The surface this antibody Fv covers on the DsrH like protein of Acinetobacter proteolyticus runs from a helix, along a short strand, to another helix, with loops at its edge. It mixes charged side chains, hydrophobic ones and exposed backbone.

Target sequence: MEQTTLFLVQSAADQAWSDLVKMAQSDDCIVLIGDAAIKVTRSITAAYSNIYCLNNEHSLIVEELRAEILAIDYAQLADLSLKFKRCISLK

Starting design: VH: QVQLVQSGAEVKKPGASVKVSCKAFGYTFTSYHIHWVRQAPGQGLEWVGWISPNSGGTKYAQKFQGRVTMTRDTSISTAYMELSRLRSDDTAVYYCARAAQEDGSYLLDVWGQGTMVTVSS VL: DIQMTQSPSSVSASVGDRVTIACRASQDILTNLNWYQQRPGKAPQLLIYAASSLQSGVPSRFSGSGSGTDFTLTINSLQPEDFATYYCQQSFSRKFTFGGGTKLEIK

Structure prediction before any mutation:
């Protein structure tokens, strides 16, 4: 069974994005929370195939990128978090 | 009514290129990704890639990387898929489809009628 | 990439029968699974999204279930118009992949 990693990006800090780029593979799952959703860029959406944000934060994403990021609710986030053996929080 | 209308059938020789168009009606073209899916005769559905009409950004299946180019013209609500260096195994019906988001899922809710591309010597 | 395996590849059935079609993902895709119906000579049409939600206009004899890696499409009381090919498709990744299809034929 091939394992993927879940990354919770909880800030827009340059270090959080740098760590993501160093650690994440293109098919890993990325959940953008708070300021990360506001500040996400084309370079991230082009590099990674599985990007999520919370329903209430989807409209904060720059309009050109919204269709590239899947809006999920808290129950779906919880299910996502429980299904991965590796979950890494980036601040 | 929401509708995608594709250009007509094409016959091409190996090595040529083909450009298929997909015109959107009845909705805001820039609000939804357009996906391209092909189906060889008697075979299943194969994802080719998507384009964002808003930004022009694209993602292609690995198999087509370097041979496919997706573009759009927002002034006429039309998406395009160009496939180069055609081979006989590129013979297929090529569909465009609109991607929506519902209930935490992407879905292809509206499909074009398909464009038959035949590659023969 | 996420591989989608459908079974059976074909099934013969009669009007009024109940049919189940299986779809398995190579990894956990939660409920991000769609079903499409394709009648001969026509474009595919969305039937079910998010594993179990019926698209507008789809008859209630269609139902979907499953989560994780194993999913099922069920058609209760087959009608003549239901003889078609059915495809599952994962939407967990924006790099969509389809199952190989299940052809439903008249017995």
């Amino acid at each position: 069974m091939e394992q993927t990693t879940l990354f919770l990006v909880q800030s827009a800090a340059d270090q959080a994005w740098s760590d993501l780029v160093k650690m994440a593979q293109s098919d890993d799952c990325i959940v953008l929370i708070g300021d990360a959703a506001i500040k996400v860029t084309r370079s991230i959406t082009a590099a990674y195939s599985n990007i999520y944000c919370l329903n209430n934060e989807h409209s904060l994403i720059v309009e050109e990128l919204r269709a590239e990021i899947l809006a999920i609710d808290y129950a779906q986030l919880a299910d996502l978090s429980l299904k991965f053996k590796r979950c890494i929080s980036l601040k | 009514q929401v509708q995608l209308v594709q250009s007509g059938a094409e016959v091409k020789k190996p090595g040529a290129s083909v450009k298929v168009s997909c015109k959107a009606f009845g909705y805001t073209f820039t609000s939804y990704h357009i996906h391209w899916v092909r189906q060889a005769p008697g075979q299943g559905l194969e994802w080719v890639g998507w384009i964002s009409p808003n930004s022009g950004g694209t993602k292609y299946a690995q198999k087509f990387q370097g041979r496919v180019t997706m573009t759009r013209d927002t002034s006429i609500s039309t998406a395009y898929m160009e496939l180069s260096r055609l081979r006989s195994d590129d013979t297929a019906v090529y569909y465009c489809a609109r991607a929506a988001q519902e209930d935490g899922s992407y879905l292809l809710d509206v499909w074009g009628q398909g464009t038959m591309v035949t590659v023969s010597s | 990439d996420i591989q989608m395996t459908q079974s059976p590849s074909s099934v013969s059935a009669s009007v009024g029968d109940r049919v189940t079609i299986a779809c398995r993902a190579s990894q956990d895709i939660l409920t991000n699974l769609n079903w499409y119906q394709q009648r001969p000579g026509k474009a595919p049409q969305l039937l079910i999204y998010a594993a179990s939600s019926l698209q507008s206009g789809v008859p209630s004899r269609f139902s979907g279930s499953g989560s994780g890696t194993d999913f099922t499409l069920t058609i209760n009381s087959l009608q003549p118009e239901d003889f078609a090919t059915y495809y599952c498709q994962q939407s967990f990744s924006r790099k969509f992949t389809f199952g190989g299809g299940t052809k439903l034929e008249i017995k």

All structures and outcomes here are computed, with binding judged from predicted interfaces and never measured. Binder residues carry H: or L: for the heavy or light chain, target residues have no prefix, and numbering is sequential along each chain. Each step is compared with the parent, the best design so far.

L:Arg94, in CDR-L3, lies against Glu68 and hydrogen-bonds to the backbone of Thr45, Tyr48 and Glu68. Is L:R94K a gain, a loss or a wash? A predicted wash, so the parent stays. Lysine keeps the Glu68 backbone bond and rests on Ser49, which suggests that arginine's wider network is dispensable.

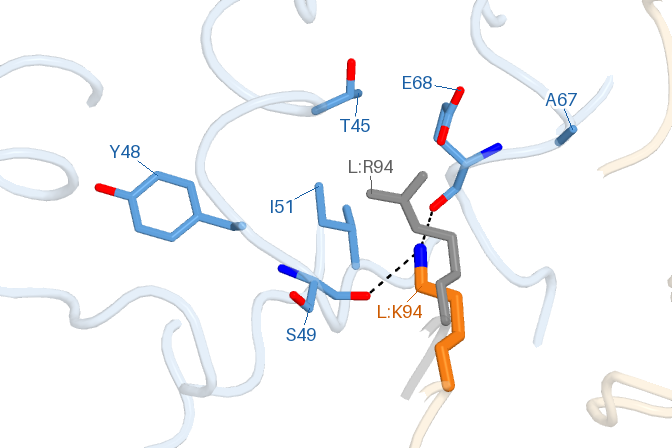
L:R94K near Thr45, Tyr48, Ser49 and Glu68, with the old side chain gray, the new one orange and target residues blue. Throughout, dashed lines are the polar contacts of just the one model drawn; only those that persist from model to model count as bonds in the text.

H:Tyr106, in CDR-H3, covers Leu70 and bonds to the backbone of Ala67, Glu68 and Ile69, while L:Leu30, in CDR-L1, touches Asp79 and Leu80. Would H:Y106R + L:L30K improve on the parent? No, it is a large predicted setback. No reliable pose emerges. Putting charges beside target leucines may be the trouble, but either swap could be responsible.

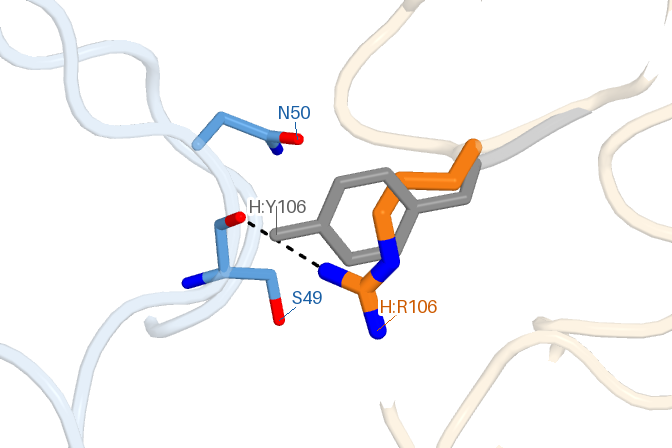
H:Y106R with Ser49 and Asn50, the parent overlaid on the new pose.

H:Ala99, in CDR-H3, has no steady target contact, and L:Ser93, in CDR-L3, only grazes Asn50. What does H:A99L + L:S93N do to binding? Predicted binding is greatly reduced, and the pair is dropped. The pose becomes uncertain, which the old contacts do not explain.

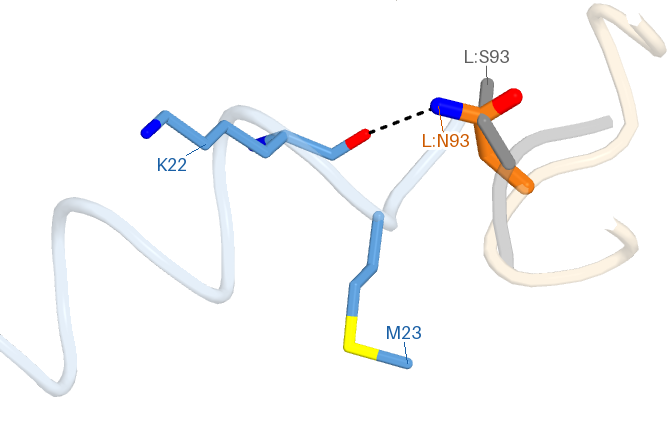
L:S93N with Lys22 and Met23, the parent overlaid on the new pose.

H:Asp103, in CDR-H3, hydrogen-bonds to Gln76 through its backbone. Is H:D103G good or bad for binding? Good, by prediction, and this variant becomes the parent. Glycine keeps that bond. Elsewhere, H:His33 gains a hydrogen bond to Glu68 and L:Arg94 loses its bond to Tyr48. Perhaps shedding a negative charge suits this rather acidic surface, or glycine lets the loop settle more easily.

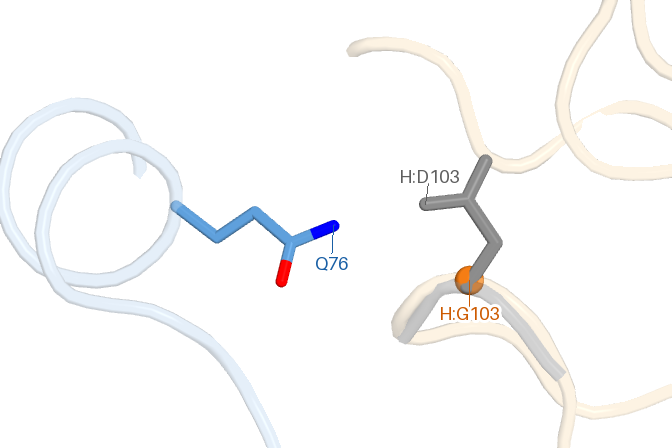
H:D103G beside Gln76.

H:Asn54, in CDR-H2, sits against Glu64 and bonds to its backbone, while H:Glu102, in CDR-H3, has no lasting contact. Does H:N54G + H:E102R bring a gain, a loss or neither? A computed gain, and both swaps are carried forward. Glycine merely brushes Arg42 and the new arginine finds no steady partner, so the contacts offer no explanation. Longer-range attraction or loop flexibility could contribute, but neither swap can be credited alone.

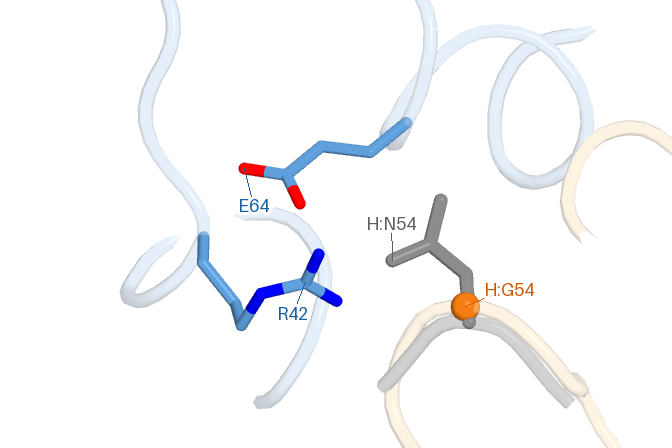
H:N54G with Arg42 and Glu64.

H:Gly104, in CDR-H3, lightly touches Leu70, Ala71, Ile72 and Gln76. Would trading the parent for H:G104H help? No, the predicted setback is severe. The complex has no dependable pose, possibly because a ring cannot fit where the loop passes so close to the target's strand.

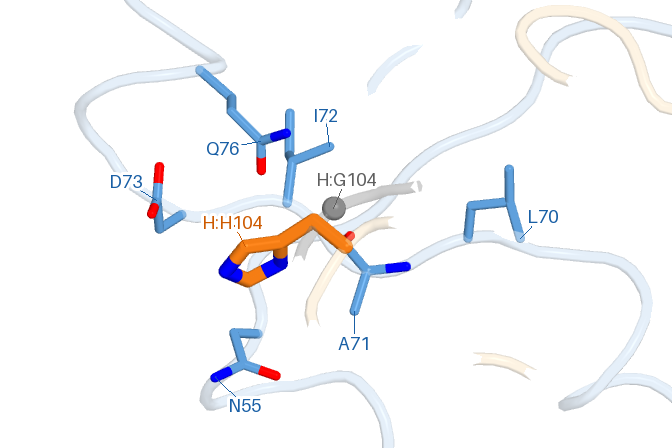
H:G104H among Leu70, Ala71, Ile72 and Gln76.

H:Thr28, in CDR-H1, makes no regular contact, whereas L:Phe92, in CDR-L3, rests on Leu80 and Lys83. How does binding respond to H:T28R + L:F92K? It falls sharply in the prediction, and the parent stands. There is no trustworthy pose to inspect. Lysine would plausibly cover Leu80 poorly and repel Lys83, though the heavy-chain swap may share the blame.

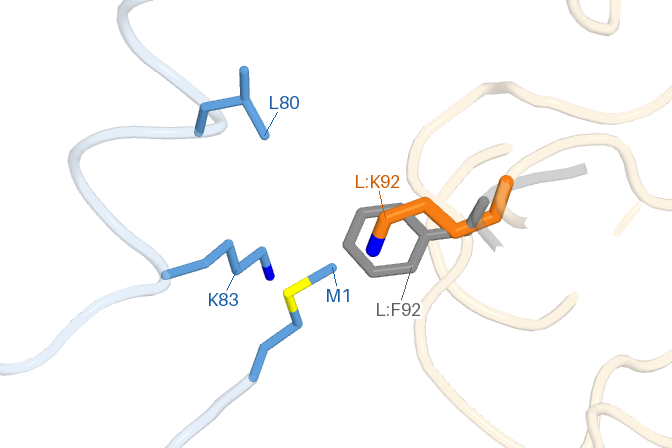
L:F92K with Met1, Leu80 and Lys83.

H:His33, in CDR-H1, presses against Glu68 and hydrogen-bonds to it. Good or bad for binding: H:H33L? Very good, by prediction, and this is the new parent. Leucine fits against Ala67 and Glu68. H:Trp50 and H:Ser52 now press on Glu68 too, and H:Ser55 forms a backbone-to-backbone bond with Glu64.

In exchange, H:Ser55 loses its packing on Arg42, and H:Gln101 and H:Tyr106 lose bonds to the backbone of Arg66 and Leu70, respectively. A likely reading is that leucine suits the small, nonpolar Ala67 and lets CDR-H2 close around the helix, outweighing the lost hydrogen bonds.

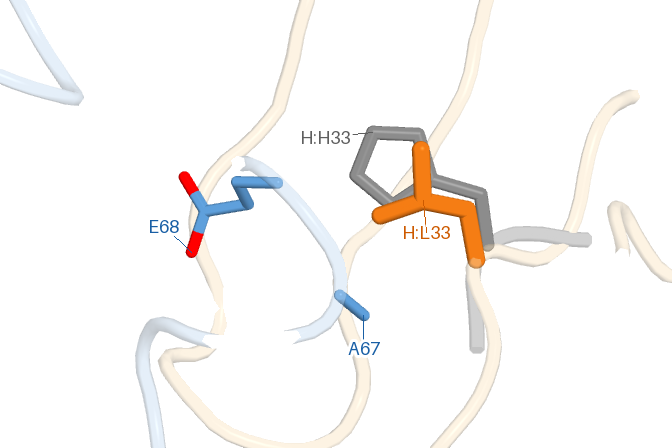
H:H33L beside Ala67 and Glu68.

H:Ser55, in CDR-H2, bonds to Glu68 and, through its own backbone, to Arg42 and Glu64. Is H:S55W a gain, a loss or a wash? The modelled result is a wash, and serine stays. Tryptophan spreads over Arg42, Glu64, Leu65 and Glu68 and still bonds to Glu68. The added packing may simply offset the missing backbone bonds.

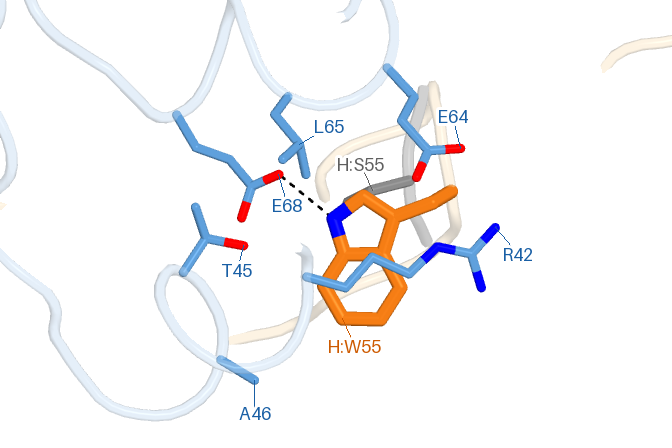
H:S55W with Arg42, Glu64, Leu65 and Glu68.

H:Gly104 still skims Leu70, Ala71, Ile72 and Gln76. Would H:G104Q make a better parent? No, predicted binding is far weaker. Glutamine leans on Gln76, and L:Phe92 gains a backbone bond to Tyr52. However, H:Gly103 loses its bond to Gln76, H:Tyr106 its bond to Ala67, and H:Leu33 its packing on Glu68. Even a flexible side chain seems to push the heavy chain out of place.

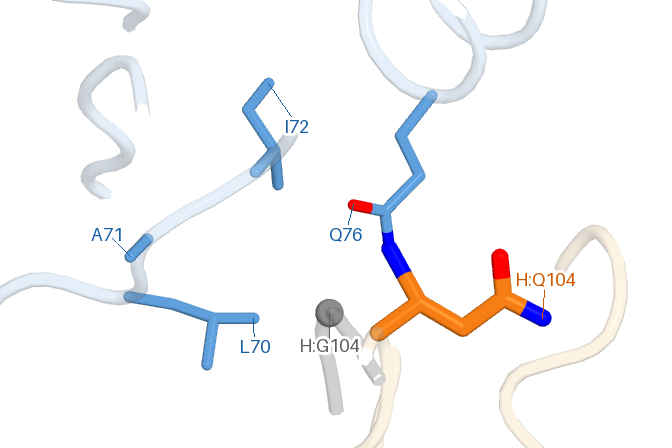
H:G104Q among Leu70, Ala71, Ile72 and Gln76.

H:Gly54 just reaches Glu64, and L:Phe92 covers Leu80 and Lys83. What follows from H:G54H + L:F92E? Much reduced binding is predicted, so neither swap is kept. Histidine lies against Glu63 and Glu64, while glutamate makes a salt bridge with Lys83 and a backbone bond to Tyr52. Yet the aromatic cover on Leu80 is gone, as is the H:Ser55 bond to Glu64, and either loss might outweigh the new contacts.

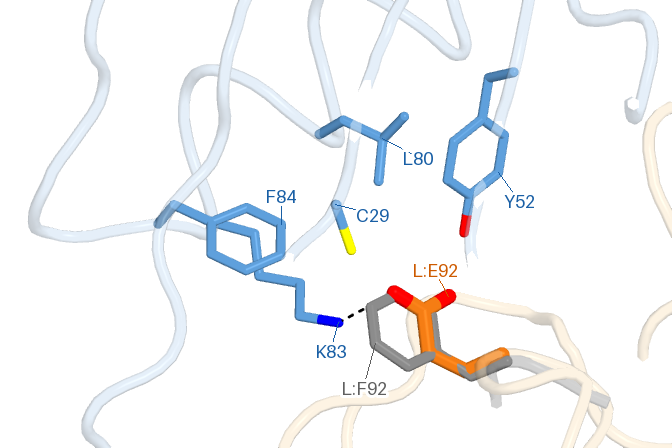
L:F92E with Tyr52, Leu80, Lys83 and Phe84.

H:Trp50, in CDR-H2, leans on Glu68, and L:Ser93 brushes Asn50. Is H:W50H + L:S93L good or bad? Neither, as computed, and the parent remains. Histidine has no steady contact, leucine only grazes Asp27 and Asn50, and L:Arg94 picks up Ser49. The tryptophan contact appears dispensable, unless the light-chain swap compensates for it.

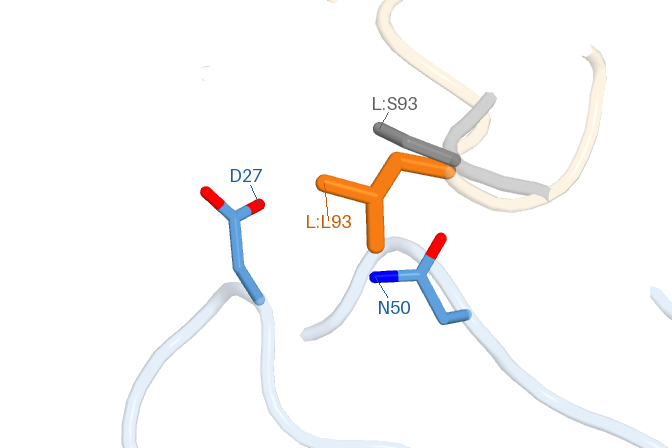
L:S93L near Asp27 and Asn50.

H:Ser52, in CDR-H2, touches Glu68 and hydrogen-bonds to it. Would H:S52N be an improvement? No, it is a lateral change in predicted binding and is not kept. Asparagine preserves both contacts and adds a bond to the Glu64 backbone, which may only repay the cost of removing water from the amide.

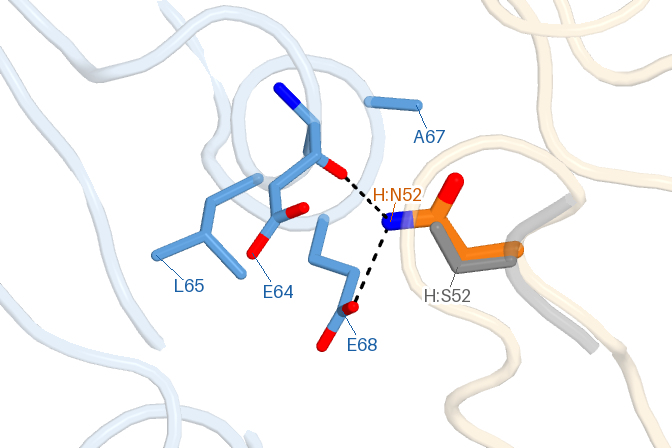
H:S52N with Glu64, Leu65, Ala67 and Glu68.

H:Ser105, in CDR-H3, grazes Leu70, while L:Leu30 sits on Asp79, Leu80 and Lys83. What is the consequence of H:S105F + L:L30M? Predicted binding is essentially unaltered, and the parent holds. Methionine covers the same residues, as suits a similar hydrophobic side chain, and phenylalanine scarcely reaches Leu70 and Gln76. H:Gln101 regains its bond to the Arg66 backbone while H:Lys59 loses one to the Ala46 backbone, perhaps an even trade.

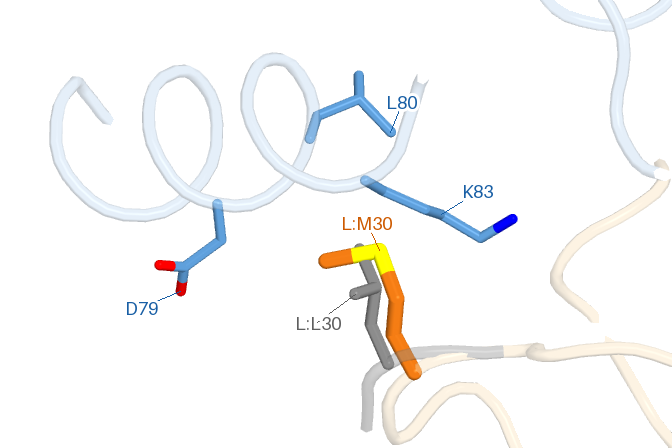
L:L30M against Asp79, Leu80 and Lys83.

With H:Gly104 lightly touching Leu70, Ala71, Ile72 and Gln76, is H:G104D a gain, a loss or a wash? A heavy predicted loss, so glycine stays. Aspartate touches and bonds to Gln76 but sits near the like charge of Asp73. Although L:Phe92 gains a backbone bond to Tyr52, the bonds from H:Gln101 to Ile69, H:Gly103 to Gln76 and H:Tyr106 to Ala67 disappear. Repulsion may contribute, but histidine and glutamine also fare badly here, so crowding is the likelier common cause.

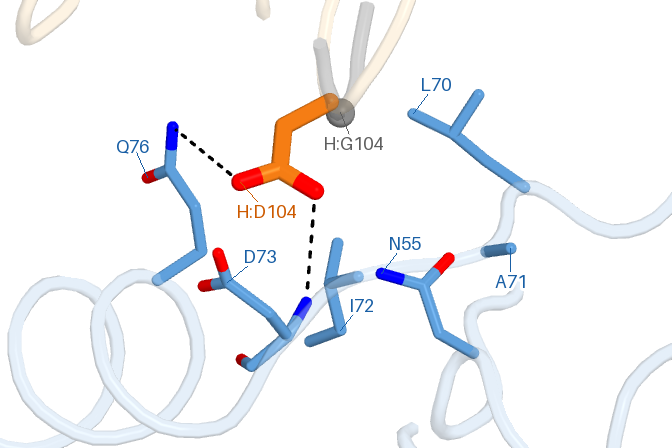
H:G104D with Leu70, Ile72, Asp73 and Gln76.

The best design of the series carries H:H33L + H:N54G + H:E102R + H:D103G. It ranks far above the start in predicted binding, and its interface is modelled with confidence.

Final design: VH: QVQLVQSGAEVKKPGASVKVSCKAFGYTFTSYLIHWVRQAPGQGLEWVGWISPGSGGTKYAQKFQGRVTMTRDTSISTAYMELSRLRSDDTAVYYCARAAQRGGSYLLDVWGQGTMVTVSS VL: DIQMTQSPSSVSASVGDRVTIACRASQDILTNLNWYQQRPGKAPQLLIYAASSLQSGVPSRFSGSGSGTDFTLTINSLQPEDFATYYCQQSFSRKFTFGGGTKLEIK

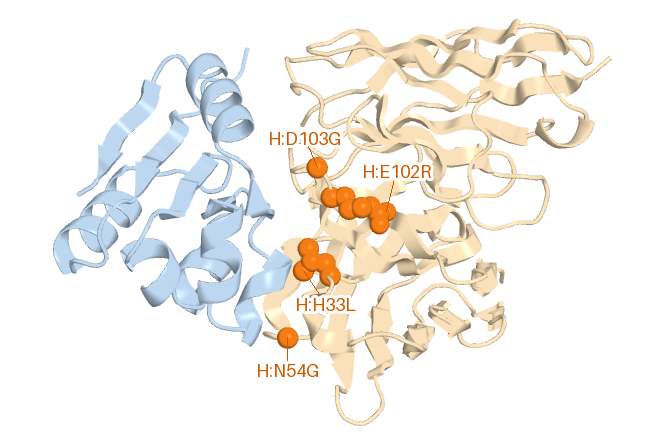
The whole final complex, with the target pale blue, the binder pale orange and side chains that differ from the start as orange spheres.

What, then, does this target want? The predictions favor leucine over histidine at H:33, against Ala67 and Glu68, with hydrogen-bonding partners for Glu68 at H:52 and H:55, where larger residues bring no clear gain. Along the strand, the best model has H:Gln101 and H:Tyr106 bonding to exposed backbone and flanking Leu70. Glycine is preferred to aspartate at H:103, and to every alternative tried at H:104. H:Gly54 and H:Arg102 are supported only as a pair.

On the light chain, the predictions favor hydrophobic side chains at L:30 and L:92 over Leu80 and Lys83, while L:94 accepts arginine or lysine. Above all they argue against bulk at H:104. They also caution against charges at H:106, L:30 and L:92, and against H:A99L + L:S93N, although that evidence comes entirely from paired swaps.